Engineer: How does a helical binder hold on to a site where nonpolar side chains and exposed strand backbone lie among charged loops? The target is a MobA-like NTP transferase domain-containing protein from Nitrososphaerota, possibly a single domain of it.

Its sequence is: MQTYSGIILAAGESRRIPTCKQLLKIHGKAMIEIVVEKAIKSRLDEVIVVLGHEFKTIQGYVKKYVGLAKPLKIVYNPDFKNGLSTSLKAGLKAVSSESGAVIFILADQPLIQVKTINQLMEVHSSMDCLIVVPTYRGRRGNPVLVDRKLFGEIFKLKGDIGARPLIKRYVDRVVYVATDDLGVIADIDTIEDYSALVAGKFGRR

The starting minibinder, 73 residues long, is: MSERAKRIFRARFELYREIARRIRDEEDLARLYVKVSNFLFFLNQHPPDDPEIEELRREIRELLEELDRRLEQ

A model of the two together, with the target as the first chain:
Amino acid sequence: MQTYSGIILAAGESRRIPTCKQLLKIHGKAMIEIVVEKAIKSRLDEVIVVLGHEFKTIQGYVKKYVGLAKPLKIVYNPDFKNGLSTSLKAGLKAVSSESGAVIFILADQPLIQVKTINQLMEVHSSMDCLIVVPTYRGRRGNPVLVDRKLFGEIFKLKGDIGARPLIKRYVDRVVYVATDDLGVIADIDTIEDYSALVAGKFGRR
Amino acid sequence: MSERAKRIFRARFELYREIARRIRDEEDLARLYVKVSNFLFFLNQHPPDDPEIEELRREIRELLEELDRRLEQ
């Protein structure tokens, strides 16, 4: 029986938003809470939340999800300033030994749909693939599913790099899944992005 | 694998290669990349022991590398 682990990458510092981006409120709820709740509502068997920048403050918003029916762990990445790859590794170290694949979820993509997360797992379970990538109108997005056979390769990554080198190296084993989910490409990186999201106008172009 | 199937797969690849030469729009390029990648995955699910298909896979990987470089610009 294959199980699936979600790793929420929330350790990074914001460069374009002067406050703690993970805690920006969207209709009364912090962005990190929205993403965590979507992961919890999905068919993931466990959720790992990787924190770094502002660890103690953000942990305060995430703690309430620990000890619920779905296992959730909070992980501190002390190396978060050394790039995204350090957070992938920190999350992966906390994954259950039973996990057959992980899904890397970005904390700054609060529009991601639960059904997209579920669809990645369905594709992985039904096809002989090692990486599953969602697309929106042909654009590659997140979250990205990576099979346990590639966990060793994740530990070799360095710098501010996510799964892209693995996609390149294992091009024969990647499946792209078309979605109607704008959330797979919609990251909140600027004050303008945030304002559009709160106003209900994000992605109207 | 039948000769008809091989002609169809070769023709599909040649179409993708022609489209790649004409595309300037980044969004269209990204869509082509996805189509070509999924075509490679399809060929890999039912691998023939045919040298022509092995060569086709190699050419497809080369096209994907080219498209990936263009998308990084």
């Amino acid at each position: 029986m294959q199980t699936y682990s979600g790793i929420i990458l929330a350790a990074g510092e914001s460069r374009r938003i002067p406050t703690c981006k993970q805690l920006l409120k969207i209709h009364g709820k912090a962005m990190i809470e929205i993403v965590v709740e979507k992961a919890i509502k999905s068919r993931l068997d466990e959720v790992i939340v990787v924190l770094g920048h502002e660890f103690k403050t953000i942990q305060g918003y995430v703690k309430k999800y620990v000890g619920l029916a779905k296992p959730l762990k909070i992980v501190y990445n002390p190396d978060f300033k050394n790039g995204l790859s350090t957070s992938l590794k920190a999350g992966l170290k906390a994954v259950s030994s039973e996990s057959g694949a992980v899904i890397f979820i970005l904390a700054d993509q609060p529009l991601i749909q639960v059904k997209t997360i579920n669809q990645l797992m369905e594709v992985h379970s039904s096809m002989d693939c090692l990486i599953v990538v969602p697309t929106y109108r042909g654009r590659r997005g997140n979250p990205v599913l990576v099979d346990r056979k590639l966990f060793g390769e994740i530990f070799k990554l360095k710098g501010d790099i996510g799964a892209r080198p693995l996609i390149k190296r294992y091009v024969d084993r990647v499946v792209y899944v078309a979605t109607d989910d704008l959330g797979v490409i919609a990251d909140i990186d600027t004050i303008e992005d945030y304002s559009a999201l709160v106003a209900g106008k994000f992605g109207r172009r | 694998m039948s000769e008809r199937a091989k002609r169809i797969f070769r023709a599909r690849f040649e179409l993708y290669r022609e489209i790649a030469r004409r595309i300037r729009d980044e969004e269209d390029l990204a869509r082509l990349y996805v189509k070509v990648s999924n075509f490679l995955f399809f060929l890999n699910q039912h691998p023939p022991d045919d040298p022509e298909i092995e060569e086709l896979r190699r050419e497809i990987r080369e096209l994907l590398e080219e498209l990936d470089r263009r998308l990084e610009q």

Analyst: It has to cover the nonpolar surface while leaving polar groups with partners or water. The structures and binding effects here are all model predictions, so experiments might tell a different story. Edits are always to the binder, and every residue numbered above 100 is the target's. Each step is compared with the baseline, the best design so far.

Engineer: What happens with Y33N in helix 2 and E72K in helix 3?

Analyst: The pair is far inferior by the score. In the baseline, Tyr33 rests against the target's Arg140 and Tyr176, while Glu72 forms salt bridges with Arg164 and Lys168. The variant has no reliable pose. Losing the ring could hurt, as could placing lysine near positive charges.

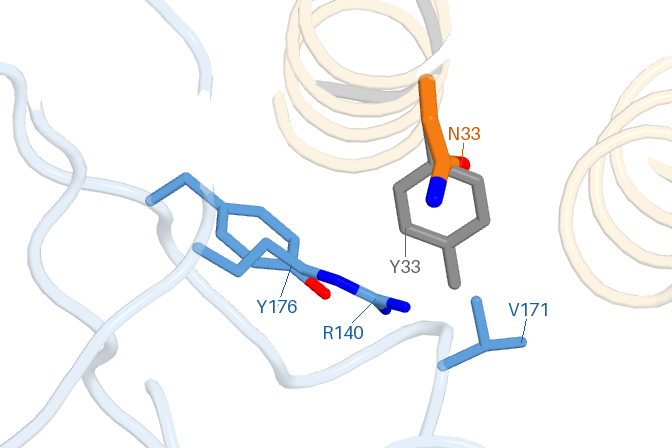
Y33N is laid onto the earlier pose, old side chain gray and new orange, with target Arg140, Val171 and Tyr176 in blue. The close-ups each come from a single predicted structure, whose polar contacts are dashed; the text counts only contacts that most of the models share.

Engineer: And L40I with Q45N, both in helix 2?

Analyst: By the score, that is far inferior. Leu40 lies against Asp172, and Gln45 only grazes Asp128. Both edits look mild, yet the binder can no longer be placed with confidence. Isoleucine branches near the backbone and may fit this helix poorly, but the contacts don't explain so large a drop.

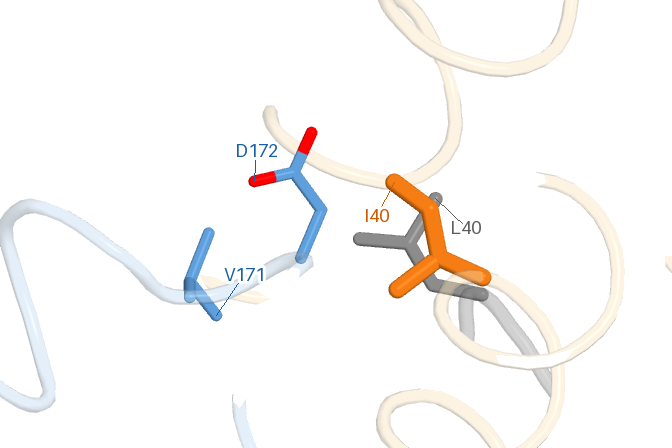
L40I is shown with target Val171 and Asp172.

Engineer: Suppose L40I comes with R61N, in helix 3.

Analyst: The score rates this far inferior too. Arg61 joins Leu40 against Asp172 and pairs with its charge, which a short, neutral asparagine cannot do. The new pose is uncertain, and since L40I is present again, the salt bridge can't take the blame alone.

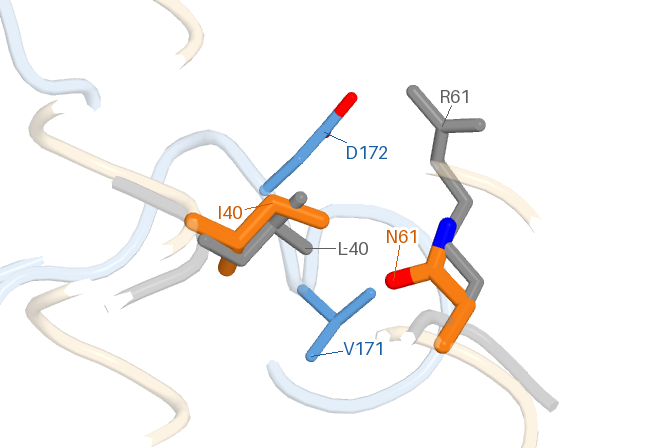
L40I and R61N appear beside target Val171 and Asp172.

Engineer: How about F41R in helix 2, plus E72Q?

Analyst: Far inferior by the score, with no dependable pose. Phe41 spreads across Met127, Asp128, Cys129, Arg173 and Val175. Arginine would bring a charge onto that partly nonpolar patch, probably at a cost, while Gln72 gives up the charge that pairs with Arg164 and Lys168.

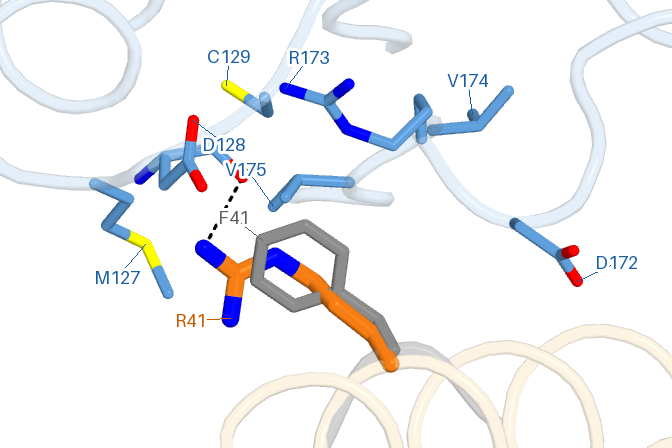
F41R is drawn among target residues including Met127, Cys129, Arg173 and Val175.

Engineer: What do F41Y and the helix 3 edit D68A give?

Analyst: A design far inferior by the score, and again an unsettled placement. Tyrosine keeps the ring but adds a hydroxyl that needs room and a partner. Alanine removes the carboxylate through which Asp68 pairs with Arg140 and Lys168. Either could be responsible.

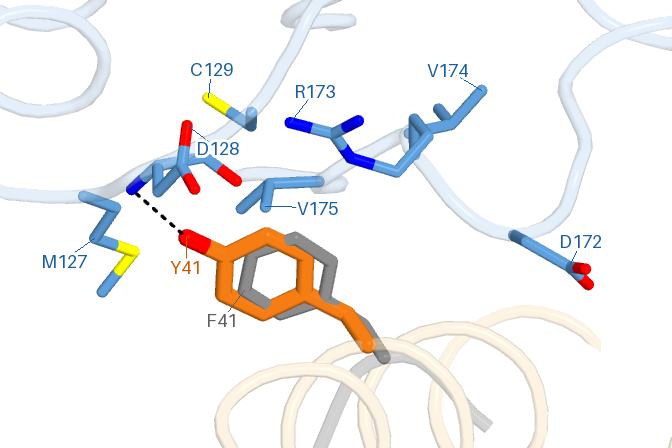
F41Y is shown near target Met127, Asp128, Cys129 and Val175.

Engineer: Take N38I in helix 2 together with D68Q.

Analyst: They score as far inferior. Asn38 touches Tyr176 and hydrogen bonds to its backbone, a bond that an isoleucine side chain cannot make. Gln68 stays polar but loses the charge. With no trustworthy pose and both edits made at once, their effects can't be separated.

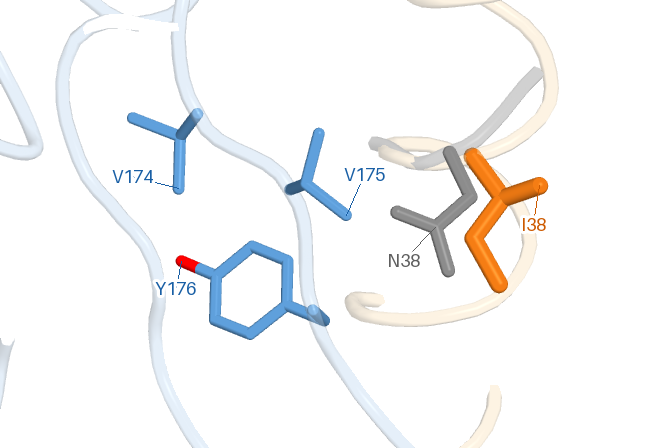
N38I is laid onto the earlier pose beside target Val174, Val175 and Tyr176.

Engineer: What about E27I alone, early in helix 2?

Analyst: It is far inferior by the score, so the starting design remains the baseline. Glu27 only brushes Arg137, yet the variant lacks a credible pose. Opposite charges attract without close packing, so the acid may matter more than its slight contact suggests.

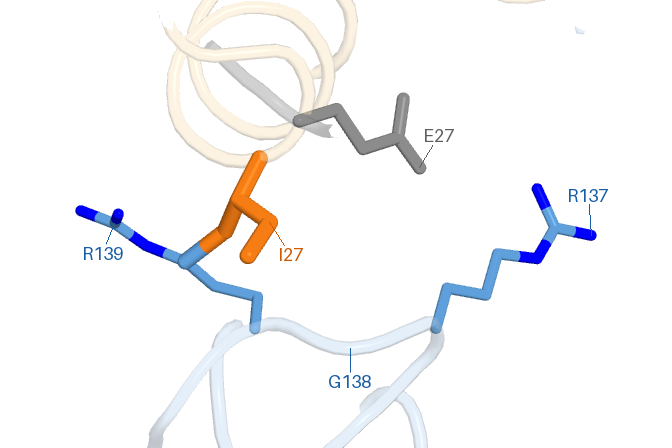
E27I appears with target Arg137, Gly138 and Arg139.

Engineer: And A30G, a turn along that helix?

Analyst: This edit is superior by the score and enters the baseline. Position 30 skims Gly138 with either residue, but its neighbours change. Glu27 now rests on Arg137 and Tyr33 hydrogen bonds to Arg140, although Arg31 comes near the like charge of Arg137. Glycine usually destabilizes a helix, but removing the methyl may let this one settle better against the loop.

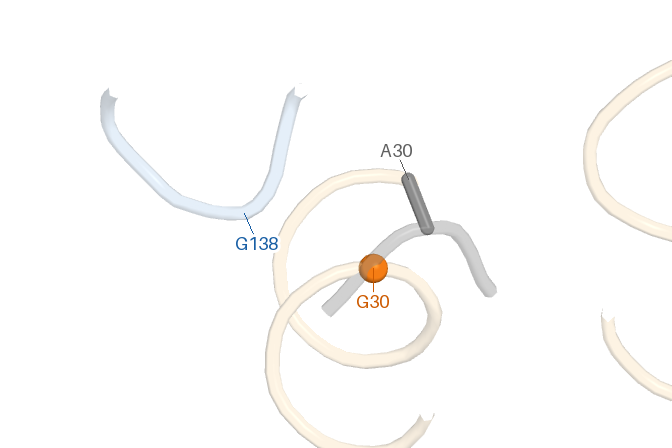
A30G is shown opposite target Gly138.

Engineer: How do R31L and L40A fare in the same helix?

Analyst: They are inferior by the score. Leu31 lies on Arg137 and Gly138 without the like-charge approach. However, Ala40 hardly reaches Asp172, and Asn44 loses its hydrogen bonds to that residue. The loosening around Asp172 is a plausible cause.

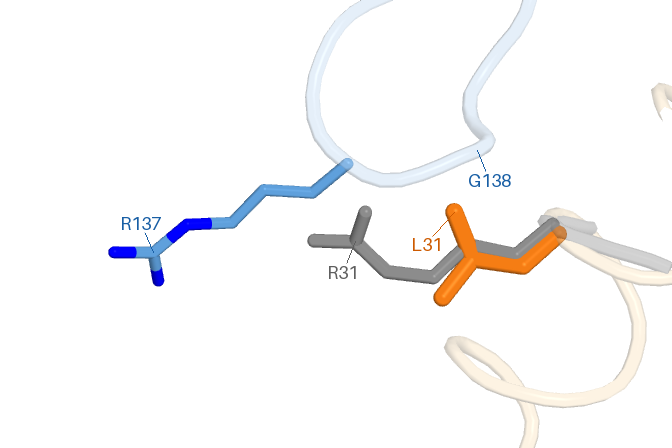
R31L is drawn with target Arg137 and Gly138.

Engineer: What comes of E27F with N44L, at opposite ends of helix 2?

Analyst: By the score, a far inferior design, whose pose is in doubt. Phenylalanine removes the acid beside Arg137, and leucine cannot reproduce the hydrogen bonds from Asn44 to Asp172. Both put hydrocarbon beside charged groups, which may leave those groups poorly partnered.

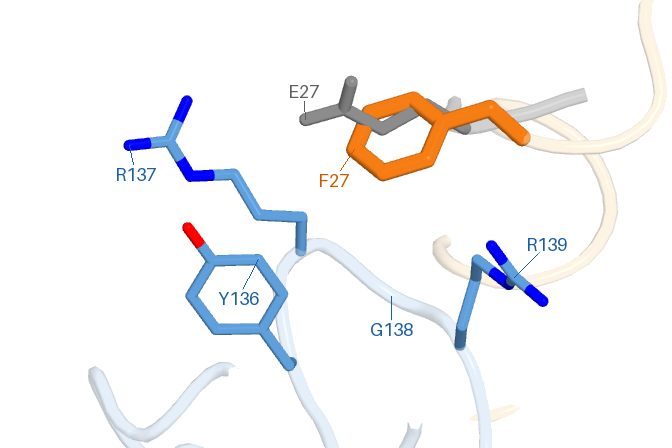
E27F appears alongside target Tyr136, Arg137, Gly138 and Arg139.

Engineer: And F41H by itself?

Analyst: The score is about level, and Phe41 stays. Histidine keeps Cys129 and Val175 but loses the packing on Met127, Asp128 and Arg173. A smaller flat ring seems to be adequate in this setting.

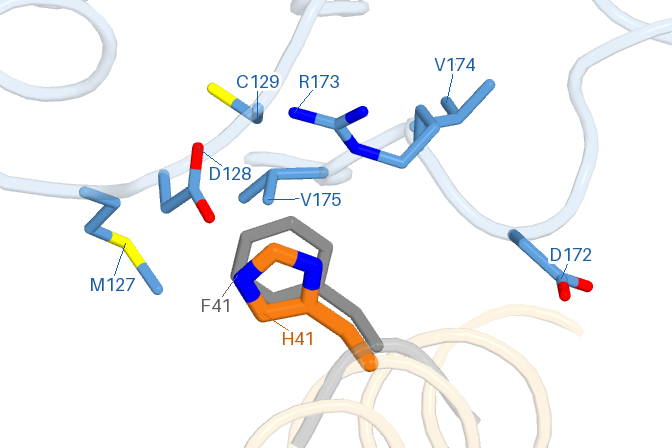
F41H is shown with target residues including Met127, Cys129, Arg173 and Val175.

Engineer: What does the step with N44H and Q45K do?

Analyst: It is far superior by the score, and both edits carry forward. Where Asn44 bonded to Asp172, His44 hydrogen bonds to Arg173 and lies against it. An imidazole ring offers both a polar nitrogen and a flat face, which may suit arginine. Lys45 makes only glancing contact with Met127 and Asp128, though its charge could complement the latter. Arg61 also stops packing against Asp172. The gain can be credited only to the pair.

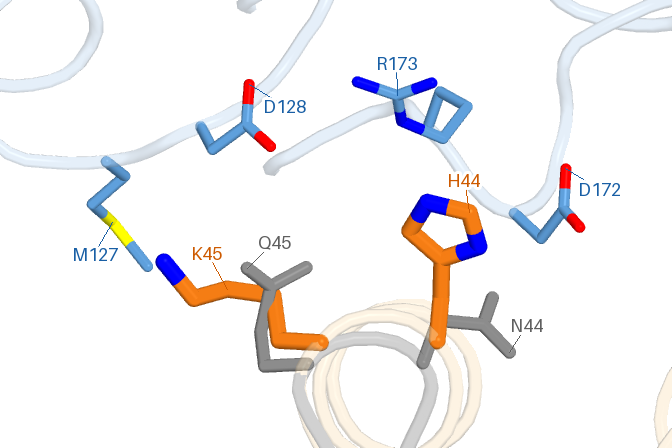
N44H and Q45K are drawn with target Met127, Asp128, Asp172 and Arg173.

Engineer: On that baseline, how is F41H with E54I in helix 3?

Analyst: Inferior by the score. His41 retains most of the phenylalanine's packing and hydrogen bonds to the backbone of Asp128. Position 54 has no consistent target contact before or after. The contacts don't explain the loss, which might come from burying a polar ring or from an effect of Ile54 on the binder itself.

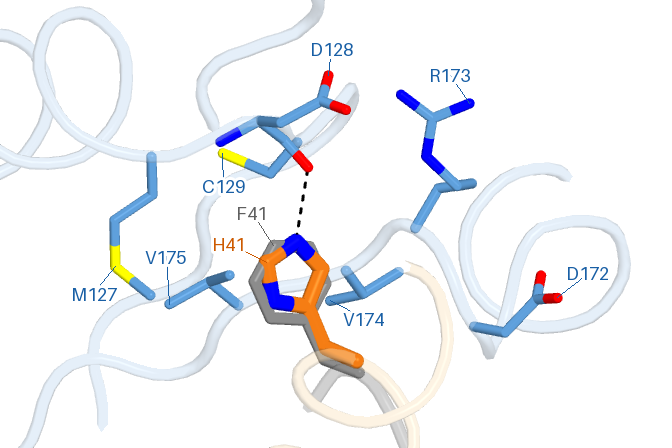
F41H appears near target Met127, Asp128, Cys129, Arg173 and Val175.

Engineer: Consider E18A in helix 1 and V34I in helix 2.

Analyst: They leave the score essentially unchanged and aren't kept. Position 18 makes no lasting contact either way. Ile34 keeps valine's contacts with Thr135 and Tyr176 and also reaches Gly138, so there seems to be room for the extra carbon, without evident benefit.

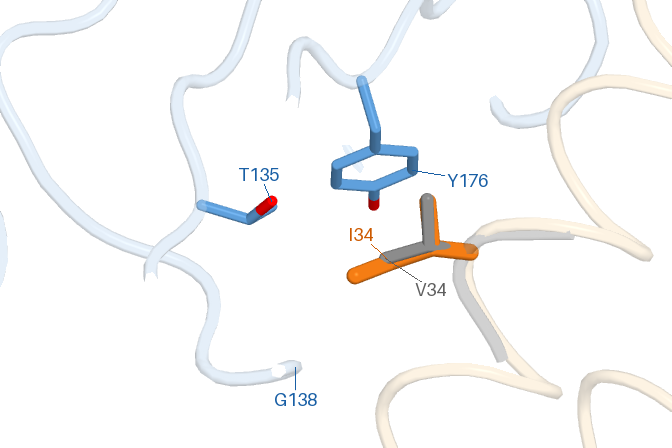
V34I is shown with target Thr135, Gly138 and Tyr176.

Engineer: What is the result for E27R?

Analyst: That edit is far inferior by the score. Glu27 rests against Arg137, whereas Arg27 puts a positive charge close to both Arg137 and Arg205. Repulsion is the likely problem. Together with the isoleucine and phenylalanine variants, this suggests that the position favors an acid.

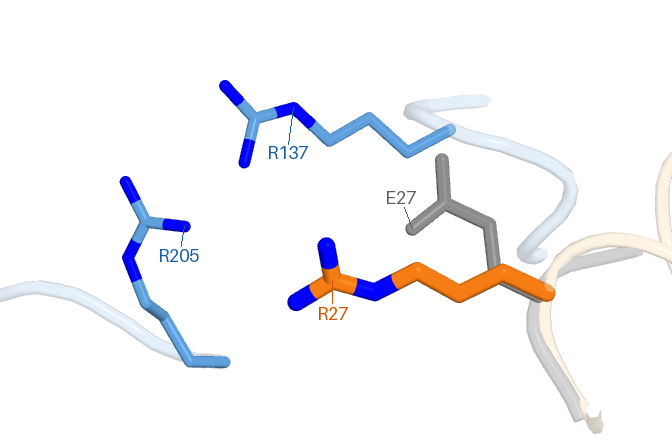
E27R is drawn beside target Arg137 and Arg205.

Engineer: And for R31D?

Analyst: The score marks it inferior. Arg31 lies along Arg137, and Asp31 trades that contact for a hydrogen bond to the backbone of Gly138. Elsewhere, Glu72 gains a salt bridge with Lys168. Packing from a longer side chain may be worth more at position 31 than a negative charge.

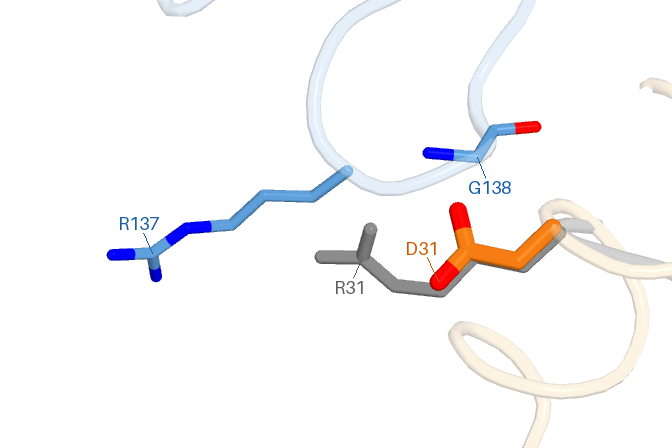
R31D appears with target Arg137 and Gly138.

Engineer: How does R31L do alongside S37A, also in helix 2?

Analyst: The pair is superior by the score and becomes part of the baseline. Leu31 covers Gly138 as well as Arg137. Ala37 keeps serine's contact with Tyr176, and Asn38 gains packing there. Leucine may supply bulk without repulsion, while alanine favors a helix and suits an aromatic neighbour. Neither is isolated, but the result hints that L40A was the trouble in the earlier R31L step.

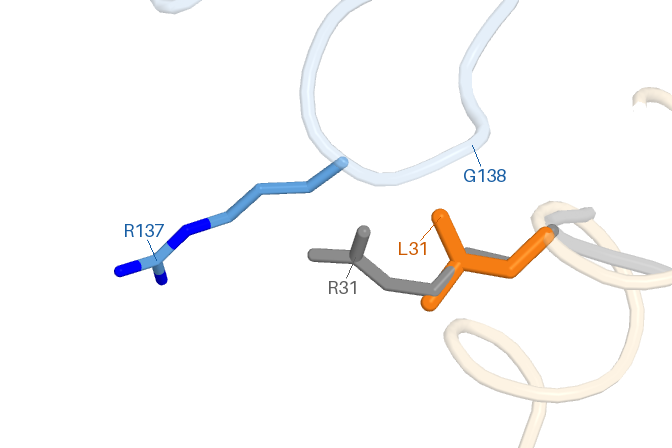
R31L is shown next to target Arg137 and Gly138.

Engineer: What about Y33F with V34I?

Analyst: It is roughly a tie by the score, so the baseline holds. Phe33 still lies on Arg140 and Tyr176 but loses the hydrogen bond to Arg140, and Ile34 again adds Gly138. The ring at position 33 probably matters more than its hydroxyl.

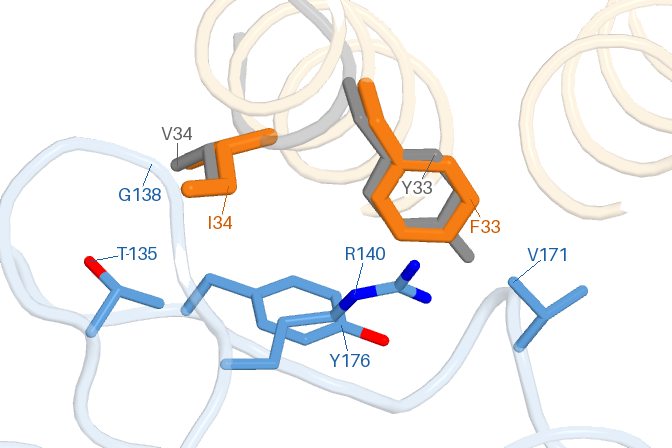
V34I and Y33F are drawn with target Thr135, Gly138, Arg140, Val171 and Tyr176.

Engineer: Which design is best overall?

Analyst: The one carrying A30G, R31L, S37A, N44H and Q45K. It is far superior to the start by the score, and its interface is predicted with confidence.

Its sequence is: MSERAKRIFRARFELYREIARRIRDEEDLGLLYVKVANFLFFLHKHPPDDPEIEELRREIRELLEELDRRLEQ

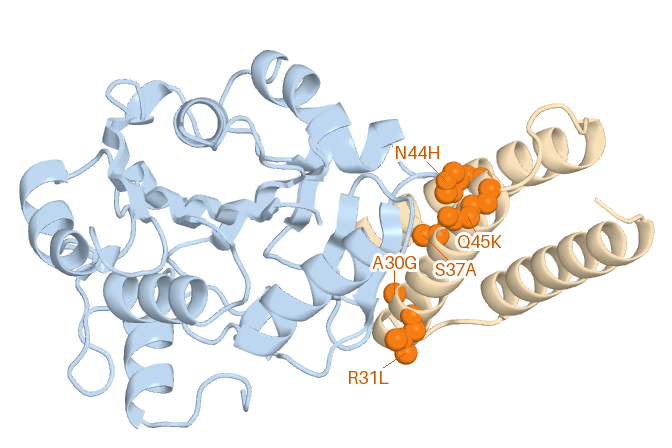
The final complex has the target in pale blue, the binder in pale orange, and side chains changed from the start as orange spheres.

Engineer: So what does this target want from a binder?

Analyst: The predictions favor an interface carried mainly by helix 2. Facing the target's Arg137 and Gly138, they favor an acid at 27, glycine at 30 and leucine at 31, the last supported jointly with alanine at 37. Around Tyr176, that alanine joins an aromatic ring at 33, valine or isoleucine at 34, and Asn38 bonding to the backbone. Leu40 covers Val171 and Asp172, Phe41 spans the patch with Met127 and Val175, and His44, accompanied by Lys45, engages Arg173. From helix 3, Arg61 pairs with Asp172 and Asp68 with Arg140.

They disfavor a nonpolar or positive residue at 27 and aspartate at 31. Less certainly, because the edits come in pairs, they argue against losing the ring at 33 or the amide at 38, putting alanine or isoleucine at 40, placing arginine or tyrosine at 41, and removing the charges that helix 3 presents to the target.